Self-study questions on a minibinder for a cyanobacterial DUF3143 protein

An exposed tyrosine is the landmark of this site, a broad aromatic ring with a hydroxyl at its tip, set in a short helical stretch near the start of the chain. It belongs to the target, a DUF3143 domain-containing protein from Cyanobacterium. The binder is an 86-residue helical minibinder. Every structure and binding effect described here is computed, not measured, and whether any of these designs really binds is unknown.

Target sequence: MASLSPTSPLYSYPLPAIEDWLKSMGCQQNTQQLNCWYLSKEHWEAEITLETEDININYLQAGADGTDIKRAFRYSLSRQDIEDAIFSGP

Starting design: NSKNKEELLSPEEIIKQFEEDLDKMLDEDDEVFYKIMLKGLNDFKIMLIESGLPKEIQLEKLGLQRNNMYLKVRKYLLKKKKKKSQ

Backbone model:
């Protein structure tokens, strides 16, 4: 079976490989919503949702007024590009 | 950005990965579900071929559909586990 490179589009990763990647980055899966993942860092926290056509990031209470910051990335982007964009924080 | 010509999986490889993972995730009691999932992805591939969409778009949609079907497998297994614990 082919080994997926970090420059390959995220859609080429089978879901178990995406799940393993999220775990390796410190994310915890929501047992009630299996496509939802939670990440807590020293200075920010986020909810990551694997939607059908894109990966959604909700940075909790990261806005200047205490509101959430939401971003979305197409699965056609590379795993590395999405990783750099998400885990650098809000 | 332009797609790299050296990194893309074939539609056949996408389905093969899914079939192999189904074999690992499911057991003999899940034969009907296994057949439904595998047939569903194969049918979706055929639909994409018949659609005439660009090959790159077909590949993207097939990969995404496969991942939706992985999620269905996860939900099926979770339901099965709950029934055993009752």
């Amino acid at each position: 079976m082919a080994s997926l490179s970090p420059t390959s589009p995220l859609y080429s990763y089978p879901l178990p490989a995406i799940e393993d990647w999220l775990k390796s980055m410190g994310c915890q899966q929501n047992t009630q919503q299996l496509n939802c993942w939670y990440l807590s860092k020293e200075h920010w926290e986020a909810e990551i949702t694997l939607e059908t056509e894109d990966i959604n990031i909700n940075y909790l209470q990261a806005g200047a007024d205490g509101t959430d910051i939401k971003r979305a990335f197409r699965y056609s982007l590379s795993r590395q590009d999405i990783e750099d964009a998400i885990f650098s924080g809000p | 950005n332009s797609k790299n010509k050296e990194e893309l999986l074939s539609p056949e490889e996408i389905i093969k990965q899914f079939e192999e993972d189904l074999d690992k995730m499911l057991d003999e009691d899940d034969e009907v579900f296994y057949k439904i999932m595998l047939k569903g992805l194969n049918d979706f591939k055929i639909m994409l071929i018949e659609s005439g969409l660009p090959k790159e778009i077909q590949l993207e949609k097939l990969g995404l559909q496969r991942n939706n079907m992985y999620l269905k497998v996860r939900k099926y297994l979770l339901k099965k586990k709950k029934k055993k614990s009752q």

The landmark is the target's Tyr11. Beyond it lie the target's Pro14, Leu15, Pro16 and acidic Glu19, with a loop around Leu34 alongside. The binder meets them mostly through its third helix. There Leu64 packs on Tyr11 and Tyr75, while the side chains of Arg66 and Asn67 hydrogen-bond to the target's backbone around Tyr11, Tyr13 and Leu15. Each candidate below edits the working design, which is the best one so far.

Q: The first candidate makes three edits in the binder's helix 3: Leu59Gln, Leu71Arg and Leu78Phe. Leu71 packs on the target's Leu15, Leu34 and Asn35; Leu59 only grazes Tyr11, and Leu78 grazes Thr31 and Leu34. Does this variant lose affinity for the target?

A: Yes, a large loss of affinity is predicted, so the working design stays as it is. The model finds no placement it trusts, so new contacts cannot be read. Putting a charge where Leu71 met greasy Leu15 and Leu34 is a plausible cause, but the three edits are not separated.

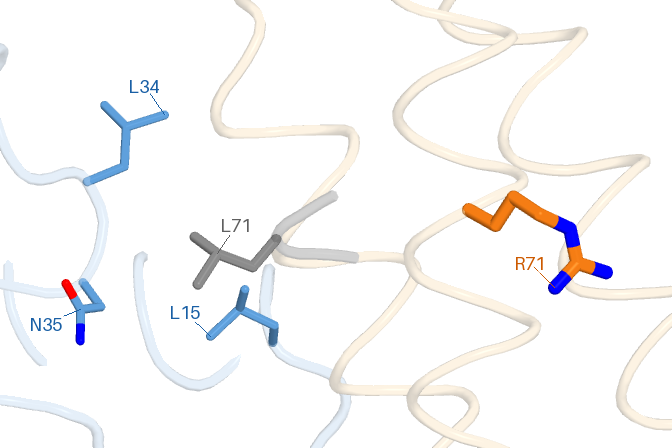
Close-up of Leu71Arg, with the variant laid onto the earlier design's pose; the old side chain is gray, the new one orange, and the target's Leu15, Leu34 and Asn35 are blue. In every panel, a dashed line is a polar contact in that particular model; a bond that most other predictions lack is treated as absent in the text.

Q: The next candidate combines Tyr34Met in helix 2 with Asn68Ala and Arg74Tyr in helix 3. Tyr34 has no steady target contact, Asn68 grazes Thr52, and Arg74 forms a salt bridge with the target's Glu19. True or false: this variant is predicted to bind less tightly than the working design does.

A: False; it is predicted to bind more tightly, and all three edits are carried forward. Tyr74 packs on Leu15, Glu19 and Leu34 and hydrogen-bonds to Glu19, while Leu71 lets go of Leu34. Probably the ring adds nonpolar contact and its hydroxyl still serves the acid, though the edits arrive together.

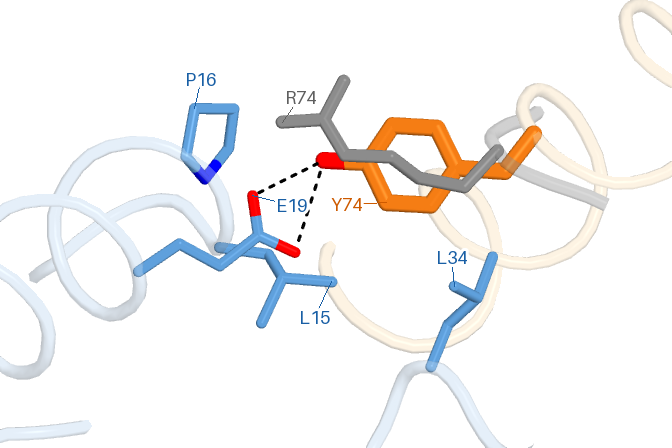
Close-up of Arg74Tyr, with the target's Leu15, Pro16, Glu19 and Leu34.

Q: Now Leu9Lys, in the loop before helix 1, joins Leu59Phe in helix 3. Leu9 brushes the target's Ser12, and Leu59 brushes Tyr11. Will the target be bound less tightly after these edits?

A: Yes, less tightly, according to the prediction, and neither edit is kept. Phe59 does pack on Tyr11, and Glu7 gains a hydrogen bond to Ser8, but Lys9 finds no steady partner and the whole pose shifts. The listed contacts do not explain the loss.

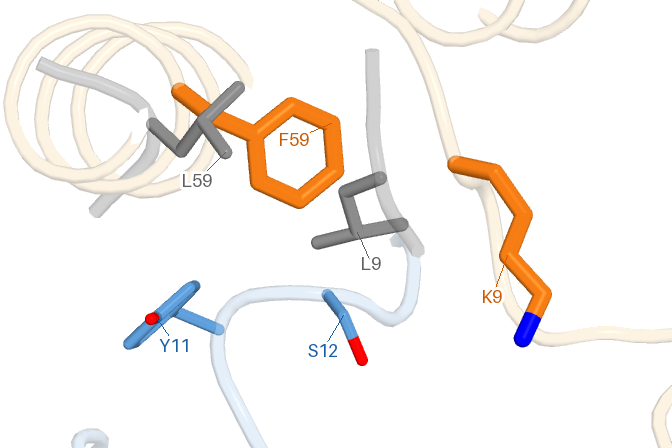
Close-up of Leu59Phe and Leu9Lys, with the target's Tyr11 and Ser12.

Q: This candidate pairs Met25Arg in helix 1 with Gly63Lys in helix 3. Met25 touches nothing steadily, and Gly63, with no side chain, merely grazes Tyr11. Is the variant worse at binding the target than the working design?

A: No, it is predicted to be better, and both edits are carried forward. Arg25 forms a salt bridge with the target's Glu19, and Lys63 packs on Tyr11. The pose shifts: Glu6 now meets Leu4, Asp21 meets Pro16 and Leu71 meets Leu50, while Arg66 loses its bond to Tyr13's backbone and Tyr70 leaves Pro14. Pairing opposite charges at Glu19 likely helps, but the two edits share the credit.

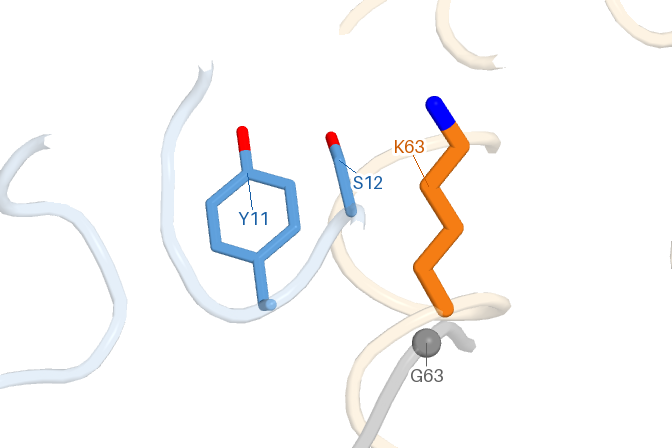
Close-up of Gly63Lys, with the target's Tyr11 and Ser12.

Q: Take Asn4Ser in the binder's leading loop together with Lys63Tyr in helix 3. Asn4 skims the target's Ser5 and Ser8, and Lys63 packs on Tyr11. In what direction, if any, would these edits move predicted binding?

A: Downward, so the working design is unchanged. Tyr63 reaches both Tyr11 and Ser12, but Ser4 holds nothing steadily. In the shifted pose Leu8 gains Pro9 and Tyr70 regains Pro14, whereas Glu6 loses Leu4 and Arg66 loses its hydrogen bond to Tyr11's backbone. That lost polar bond may contribute.

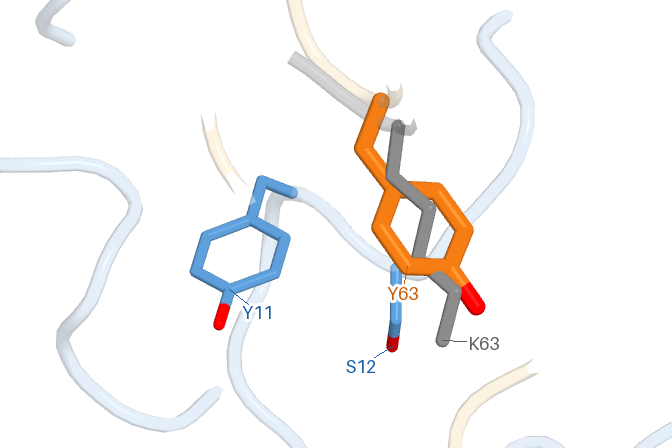
Close-up of Lys63Tyr, with the target's Tyr11 and Ser12.

Q: Two helix 3 edits come next, Lys63Glu and Leu71Val. Lys63 packs on Tyr11, and Leu71 packs on the target's Leu50 and Glu51. Statement: these edits would impair recognition of the target. True?

A: True, recognition is predicted to be heavily impaired, and the edits are dropped. Glu63 still packs on Tyr11 and adds Ser12, but the smaller Val71 gives up Leu50 for Thr52, beside Glu51. Elsewhere Leu64 loses the target's Tyr75 and Asn67 its bond to Tyr13's backbone, despite new contacts from Arg25, Arg66 and Asn67. Valine's smaller size may matter, but Lys63Glu could be equally responsible.

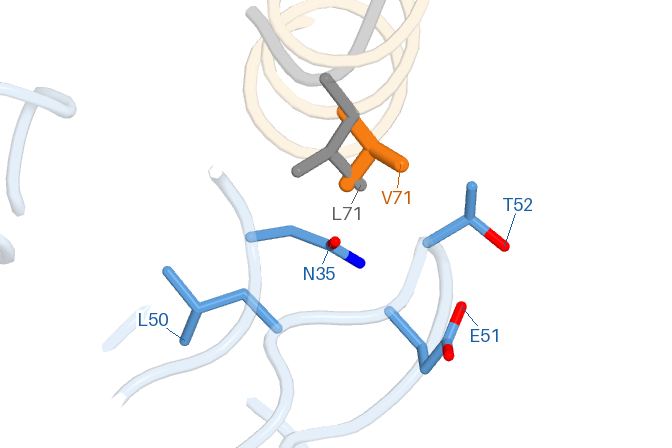
Close-up of Leu71Val, with the target's Asn35, Leu50, Glu51 and Thr52.

Q: Two loop edits, Asn4Glu and Glu7Lys, accompany Tyr74Lys in helix 3. Asn4 grazes Ser5 and Ser8, Glu7 hydrogen-bonds to Ser8, and Tyr74 packs on Leu15, Glu19, Leu34 and Asn35 while hydrogen-bonding to Glu19. Does the variant lose affinity for the target?

A: Yes, much affinity is lost in the prediction, and the working design stands. Lys74 forms a salt bridge with Glu19, hydrogen-bonds to Gln29 and packs on Leu34, but no longer covers Leu15 or Asn35. Neither new loop residue makes steady contact. The pose moves, and Arg25 loses its own salt bridge with Glu19. Losing the aromatic ring is a likely factor, not an isolated one.

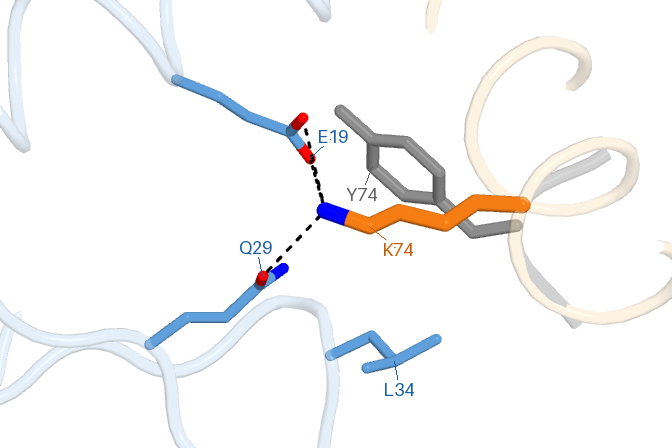
Close-up of Tyr74Lys, with the old binder laid onto the new pose and the target's Glu19, Gln29 and Leu34.

Q: Consider Met69Ile and Leu78Glu, both in helix 3. Met69 has no steady contact; Leu78 packs on the target's Gln32 and Leu34. True or false: this variant is predicted to bind the target less tightly than the working design does.

A: False; tighter binding is predicted, and both edits are carried forward. The side chain of Glu78 hydrogen-bonds to Leu34's backbone and packs on Gln32, Gln33 and Leu34. Nearby, Leu77 now packs on Leu34 and Lys81 bonds to Thr31's backbone, while Gln17 loses Pro14. A polar side chain probably suits this polar loop better than leucine, though Met69Ile came along.

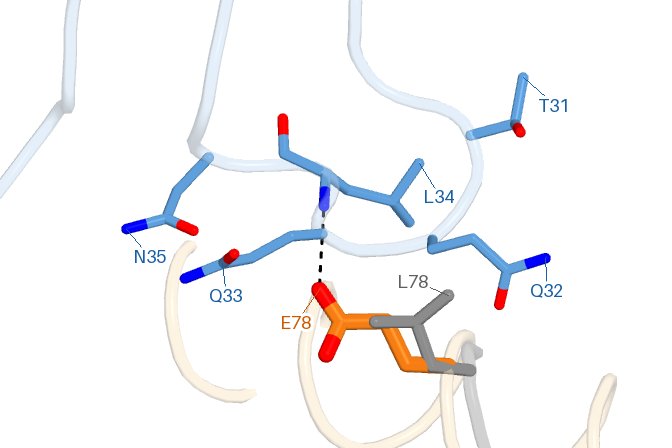
Close-up of Leu78Glu, with the target's Thr31, Gln32, Gln33, Leu34 and Asn35.

Q: The edits now are Gln17Met in helix 1, plus Tyr70Leu and Glu78Gln in helix 3. Gln17 brushes Pro14, Tyr70 packs on Leu15 and Pro16, and Glu78 holds the Gln32 to Leu34 loop. Will the target be bound less tightly?

A: Yes, less tightly, the model predicts, and none of the edits is adopted. Gln78 keeps every contact Glu78 had, including the backbone bond. Leu70, however, keeps only Leu15, Met17 touches nothing steadily, and Asn67 no longer packs on Leu15. The missing ring at position 70 is a reasonable suspect.

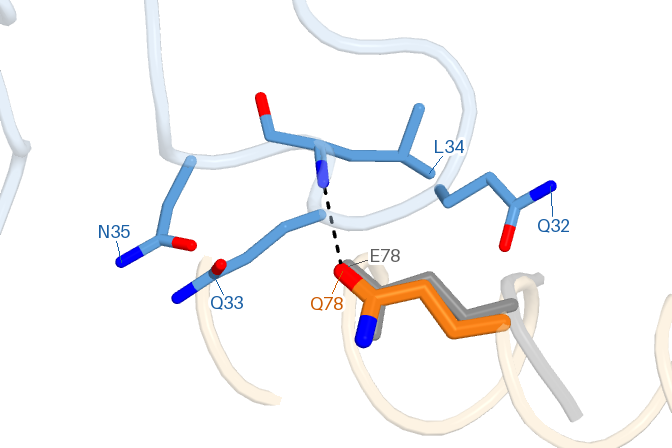
Close-up of Glu78Gln, with the target's Gln32, Gln33, Leu34 and Asn35.

Q: Glu60Lys and Tyr74Lys both place a positive charge on helix 3. Glu60 packs on Tyr11; Tyr74 packs on Leu15, Leu34 and Asn35 and hydrogen-bonds to Glu19. Is this variant worse at binding than the working design?

A: Yes, it is predicted to be far worse, and the working design is retained. No trustworthy placement emerges, so the new side chains' contacts stay unknown. Replacing the ring at 74 with a flexible charged chain may again be costly, but Glu60Lys is not tested apart from it.

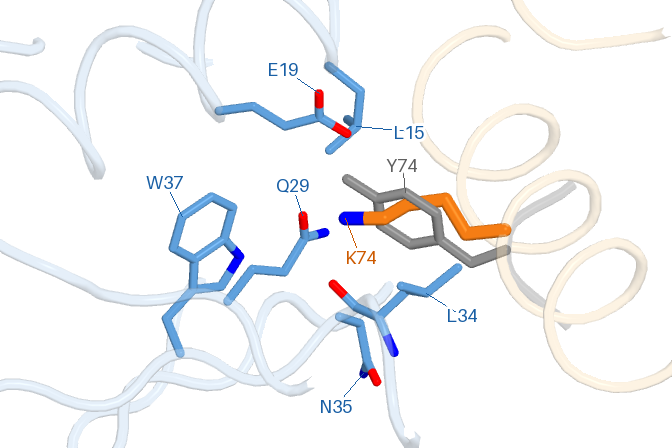
Close-up of Tyr74Lys, with the variant laid onto the earlier design's pose and the target's Leu15, Glu19, Gln29, Leu34, Asn35 and Trp37.

Q: Here Tyr70Thr meets Glu78Lys, again in helix 3. Tyr70 packs on Leu15 and Pro16, and Glu78 packs on Gln32, Gln33 and Leu34 while bonding to Leu34's backbone. In what direction, if any, would predicted binding move?

A: Downward, and by a large margin; neither edit is kept. Thr70 retains Leu15 but not Pro16, and Lys78 only skims Gln32 and Gln33. Leu77 loses Leu34 and Asn67 loses Leu15, though Leu71 gains Leu15. Both edits surrender contacts, so the blame may be shared.

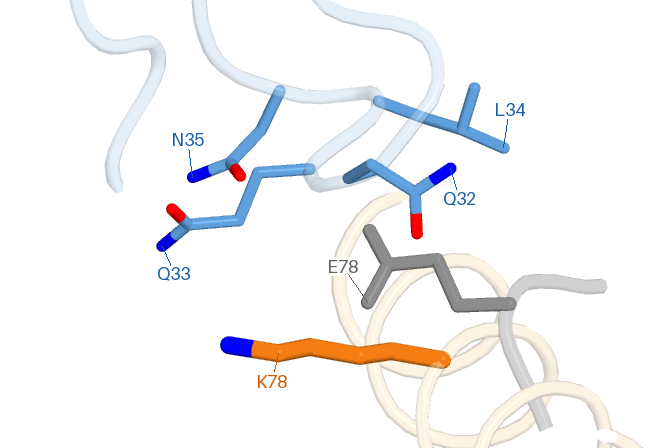
Close-up of Glu78Lys, with the target's Gln32, Gln33, Leu34 and Asn35.

Q: Lys3Arg sits in the leading loop and Tyr70Phe in helix 3. Lys3 brushes the target's Ser3, and Tyr70 packs on Leu15 and Pro16. Statement: these edits would impair recognition of the target. True?

A: Not true; predicted recognition stays about steady, and the working design is kept. Arg3 makes no steady contact, but Phe70 packs on the same Leu15 and Pro16. This suggests that the ring matters more at position 70 than its hydroxyl.

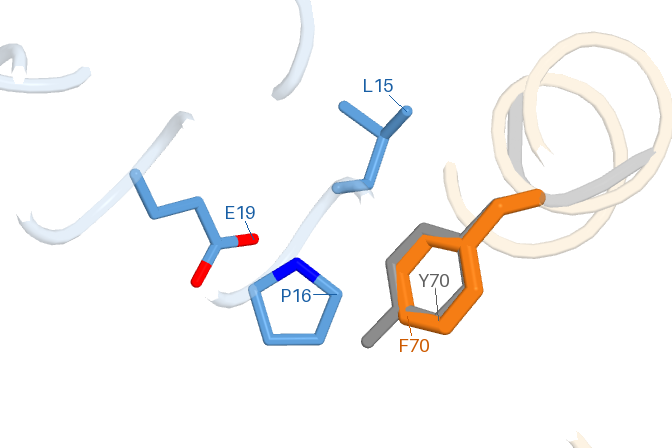
Close-up of Tyr70Phe, with the target's Leu15, Pro16 and Glu19.

Q: Lys3Leu in the loop comes with Lys63Met and Lys81Asn in helix 3. Lys3 skims Ser3, Lys63 packs on Tyr11, and Lys81 hydrogen-bonds to Thr31's backbone. Does the variant lose affinity for the target?

A: No, affinity is roughly preserved in the prediction, and the edits are not carried forward. Leu3 packs on Pro9 and Tyr11, and Met63 on Tyr11 and Ser12. Asn81 loses the bond to Thr31, and Glu6 loses Leu4. New nonpolar contact may offset those losses.

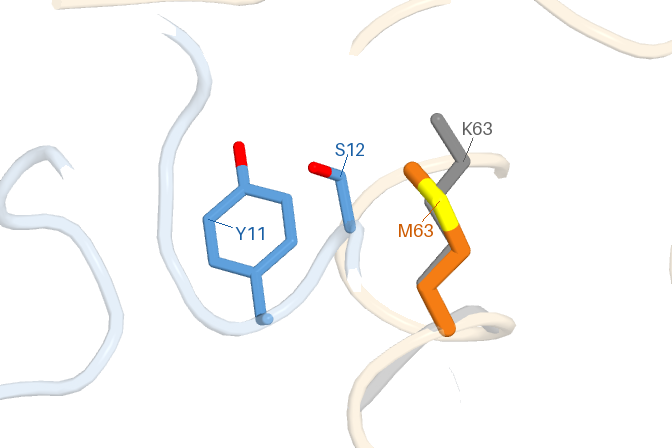
Close-up of Lys63Met, with the target's Tyr11 and Ser12.

Q: Lys63Ile and Lys75Tyr are both on helix 3. Lys63 packs on Tyr11, and the binder's Lys75 grazes Asn35. True or false: the variant is predicted to bind less tightly than the working design does.

A: True, it is predicted to bind much less tightly, and it is set aside. Ile63 still packs on Tyr11, but the binder's new Tyr75 has no steady partner. Leu64 loses the target's own Tyr75, Glu6 loses Leu4, and Asn67 loses its bond to Tyr13's backbone. Glu60, Tyr70 and Leu71 each gain a contact, so the contacts alone do not settle why the drop is so large.

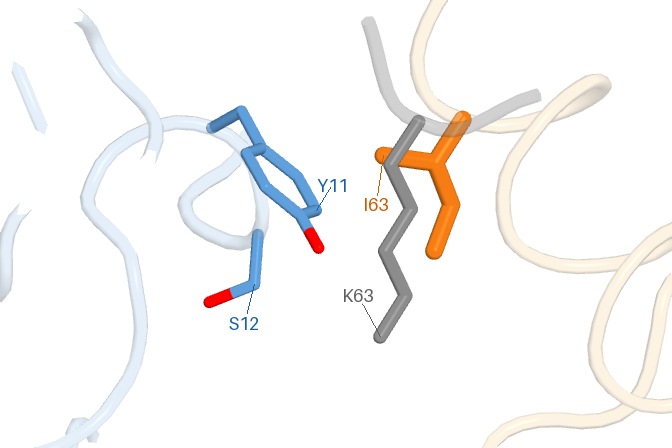
Close-up of Lys63Ile, with the target's Tyr11 and Ser12.

Q: Glu7Lys and Tyr74Lys return, this time without any edit at Asn4. Glu7 hydrogen-bonds to Ser8; Tyr74 packs on Leu15, Leu34 and Asn35 and hydrogen-bonds to Glu19. Will the target be bound less tightly?

A: Yes, far less tightly by prediction, and the working design remains. Lys74 packs on Glu19 and Leu34 and forms a salt bridge with Glu19, but Leu15 and Asn35 are given up. Lys7 holds nothing steadily, the pose shifts, and Arg25 again loses Glu19. One new salt bridge seems a poor exchange for the ring's contacts and Arg25's bridge.

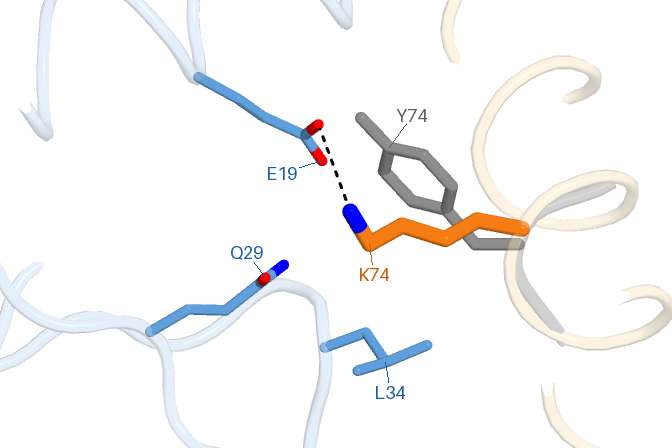
Close-up of Tyr74Lys, with the old binder laid onto the new pose and the target's Glu19, Gln29 and Leu34.

Q: Lys63Thr and Ala68Tyr change two more helix 3 positions. Lys63 packs on Tyr11, and Ala68 barely reaches Thr52. Is the variant worse at binding than the working design?

A: Yes, it is predicted to be worse, and neither edit stays. Tyr68 packs on Thr52, but Thr63 only brushes Tyr11. Leu64 loses the target's Tyr75, Leu71 loses Leu50, and Glu6 loses Leu4. Threonine is short, which may explain the weaker hold on Tyr11.

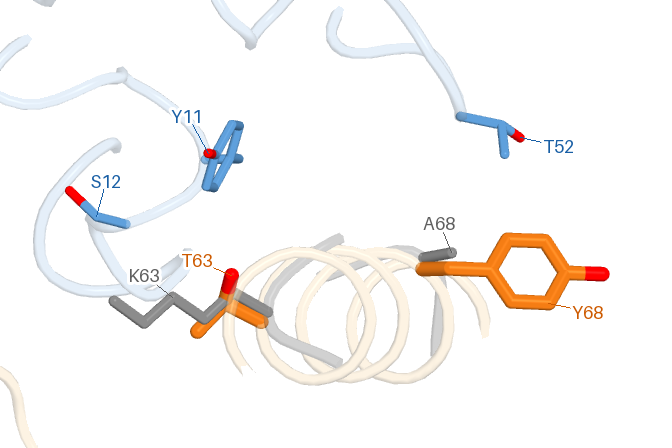
Close-up of Lys63Thr and Ala68Tyr, with the target's Tyr11, Ser12 and Thr52.

Q: Glu7Asn in the loop is combined with Lys63Met in helix 3. Glu7 hydrogen-bonds to Ser8, and Lys63 packs on Tyr11. In what direction, if any, would predicted binding move?

A: No clear direction; it stays about level, and the working design is not replaced. Asn7 drops the bond to Ser8 and Glu6 loses Leu4, while Met63 packs on Tyr11 and Ser12 and Leu9 gains Ala2. Methionine's nonpolar contact may compensate for the lost polar one.

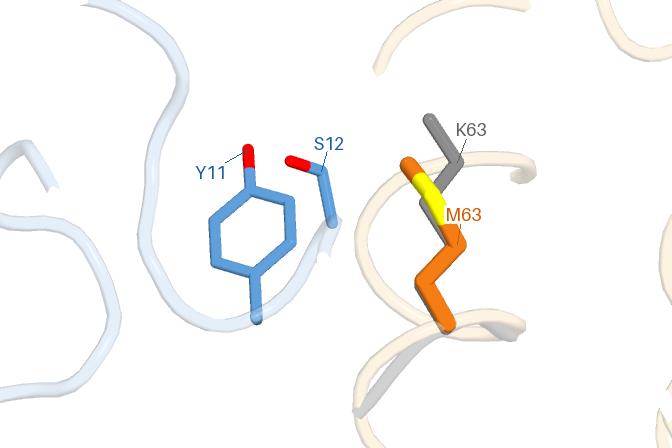
Close-up of Lys63Met, with the target's Tyr11 and Ser12.

Q: Arg25Lys in helix 1 joins Leu64Phe and Ala68Gln in helix 3. Arg25 forms a salt bridge with Glu19, Leu64 packs on the target's Tyr11 and Tyr75, and Ala68 grazes Thr52. Statement: these edits would impair recognition of the target. True?

A: True, a large impairment is predicted, and the working design is unchanged. Phe64 keeps both tyrosines, and Gln68 gains hydrogen bonds to Thr52's backbone and to Glu53. Yet Lys25 has no steady contact, so its salt bridge is gone, and Asn67 loses Leu15. The missing charge pair is a likely contributor, unproven because three edits came together.

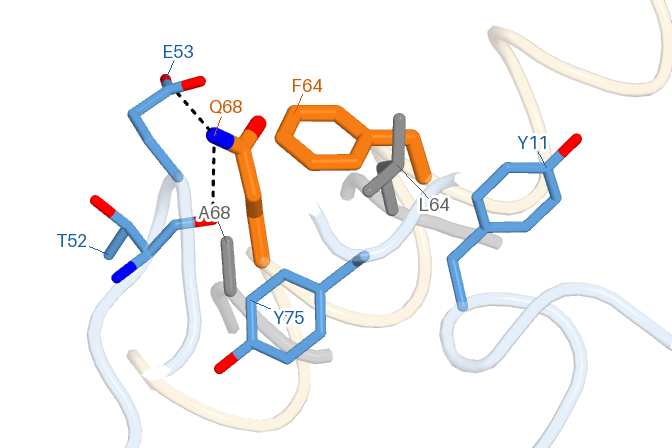
Close-up of Leu64Phe and Ala68Gln, with the target's Tyr11, Thr52, Glu53 and Tyr75.

The best design overall is therefore the one reached with Met69Ile and Leu78Glu, which also carries Tyr34Met, Asn68Ala, Arg74Tyr, Met25Arg and Gly63Lys. It is predicted to bind far better than the starting design, in a pose the model holds with confidence.

Final design: NSKNKEELLSPEEIIKQFEEDLDKRLDEDDEVFMKIMLKGLNDFKIMLIESGLPKEIQLEKLKLQRNAIYLKVYKYLEKKKKKKSQ

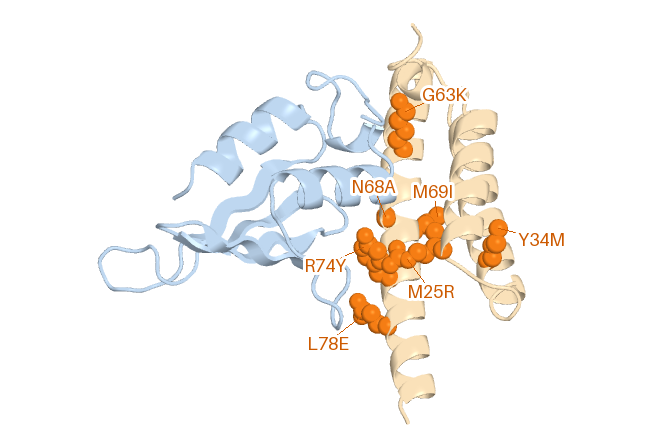
The whole final complex, with the target pale blue, the binder pale orange, and the side chains that differ from the start shown as orange spheres.

What does this target want from a binder? The predictions favor a third helix that lays nonpolar and aromatic side chains along Tyr11, Leu15, Pro16 and Leu34, with polar groups placed at the edges. Position 74 favors tyrosine, which covers Leu15 and Leu34 and bonds to Glu19; lysine there accompanies a large predicted loss each time, though never alone. Position 70 favors an aromatic ring, since phenylalanine holds level while leucine and threonine appear only in weaker variants. Leucine suits position 71, where arginine and valine both came with large losses in mixed company.

At position 78, glutamate fits the loop's backbone, glutamine keeps the same contacts, and lysine loses most of them. At position 25, arginine pairs with Glu19 in a way lysine does not. Position 63 favors a long, flexible side chain against Tyr11: lysine or methionine serves, while tyrosine, threonine, glutamate and isoleucine all came with losses whose cause is not isolated. Leu64, Arg66 and Asn67 anchor the area around Tyr11, the latter two through side-chain bonds to the target's backbone; neither of those two was edited, so their value is inferred from contacts alone.

The main things to avoid are trading a ring for a charge beside Leu15, and counting a new contact as a gain without asking what else it displaces.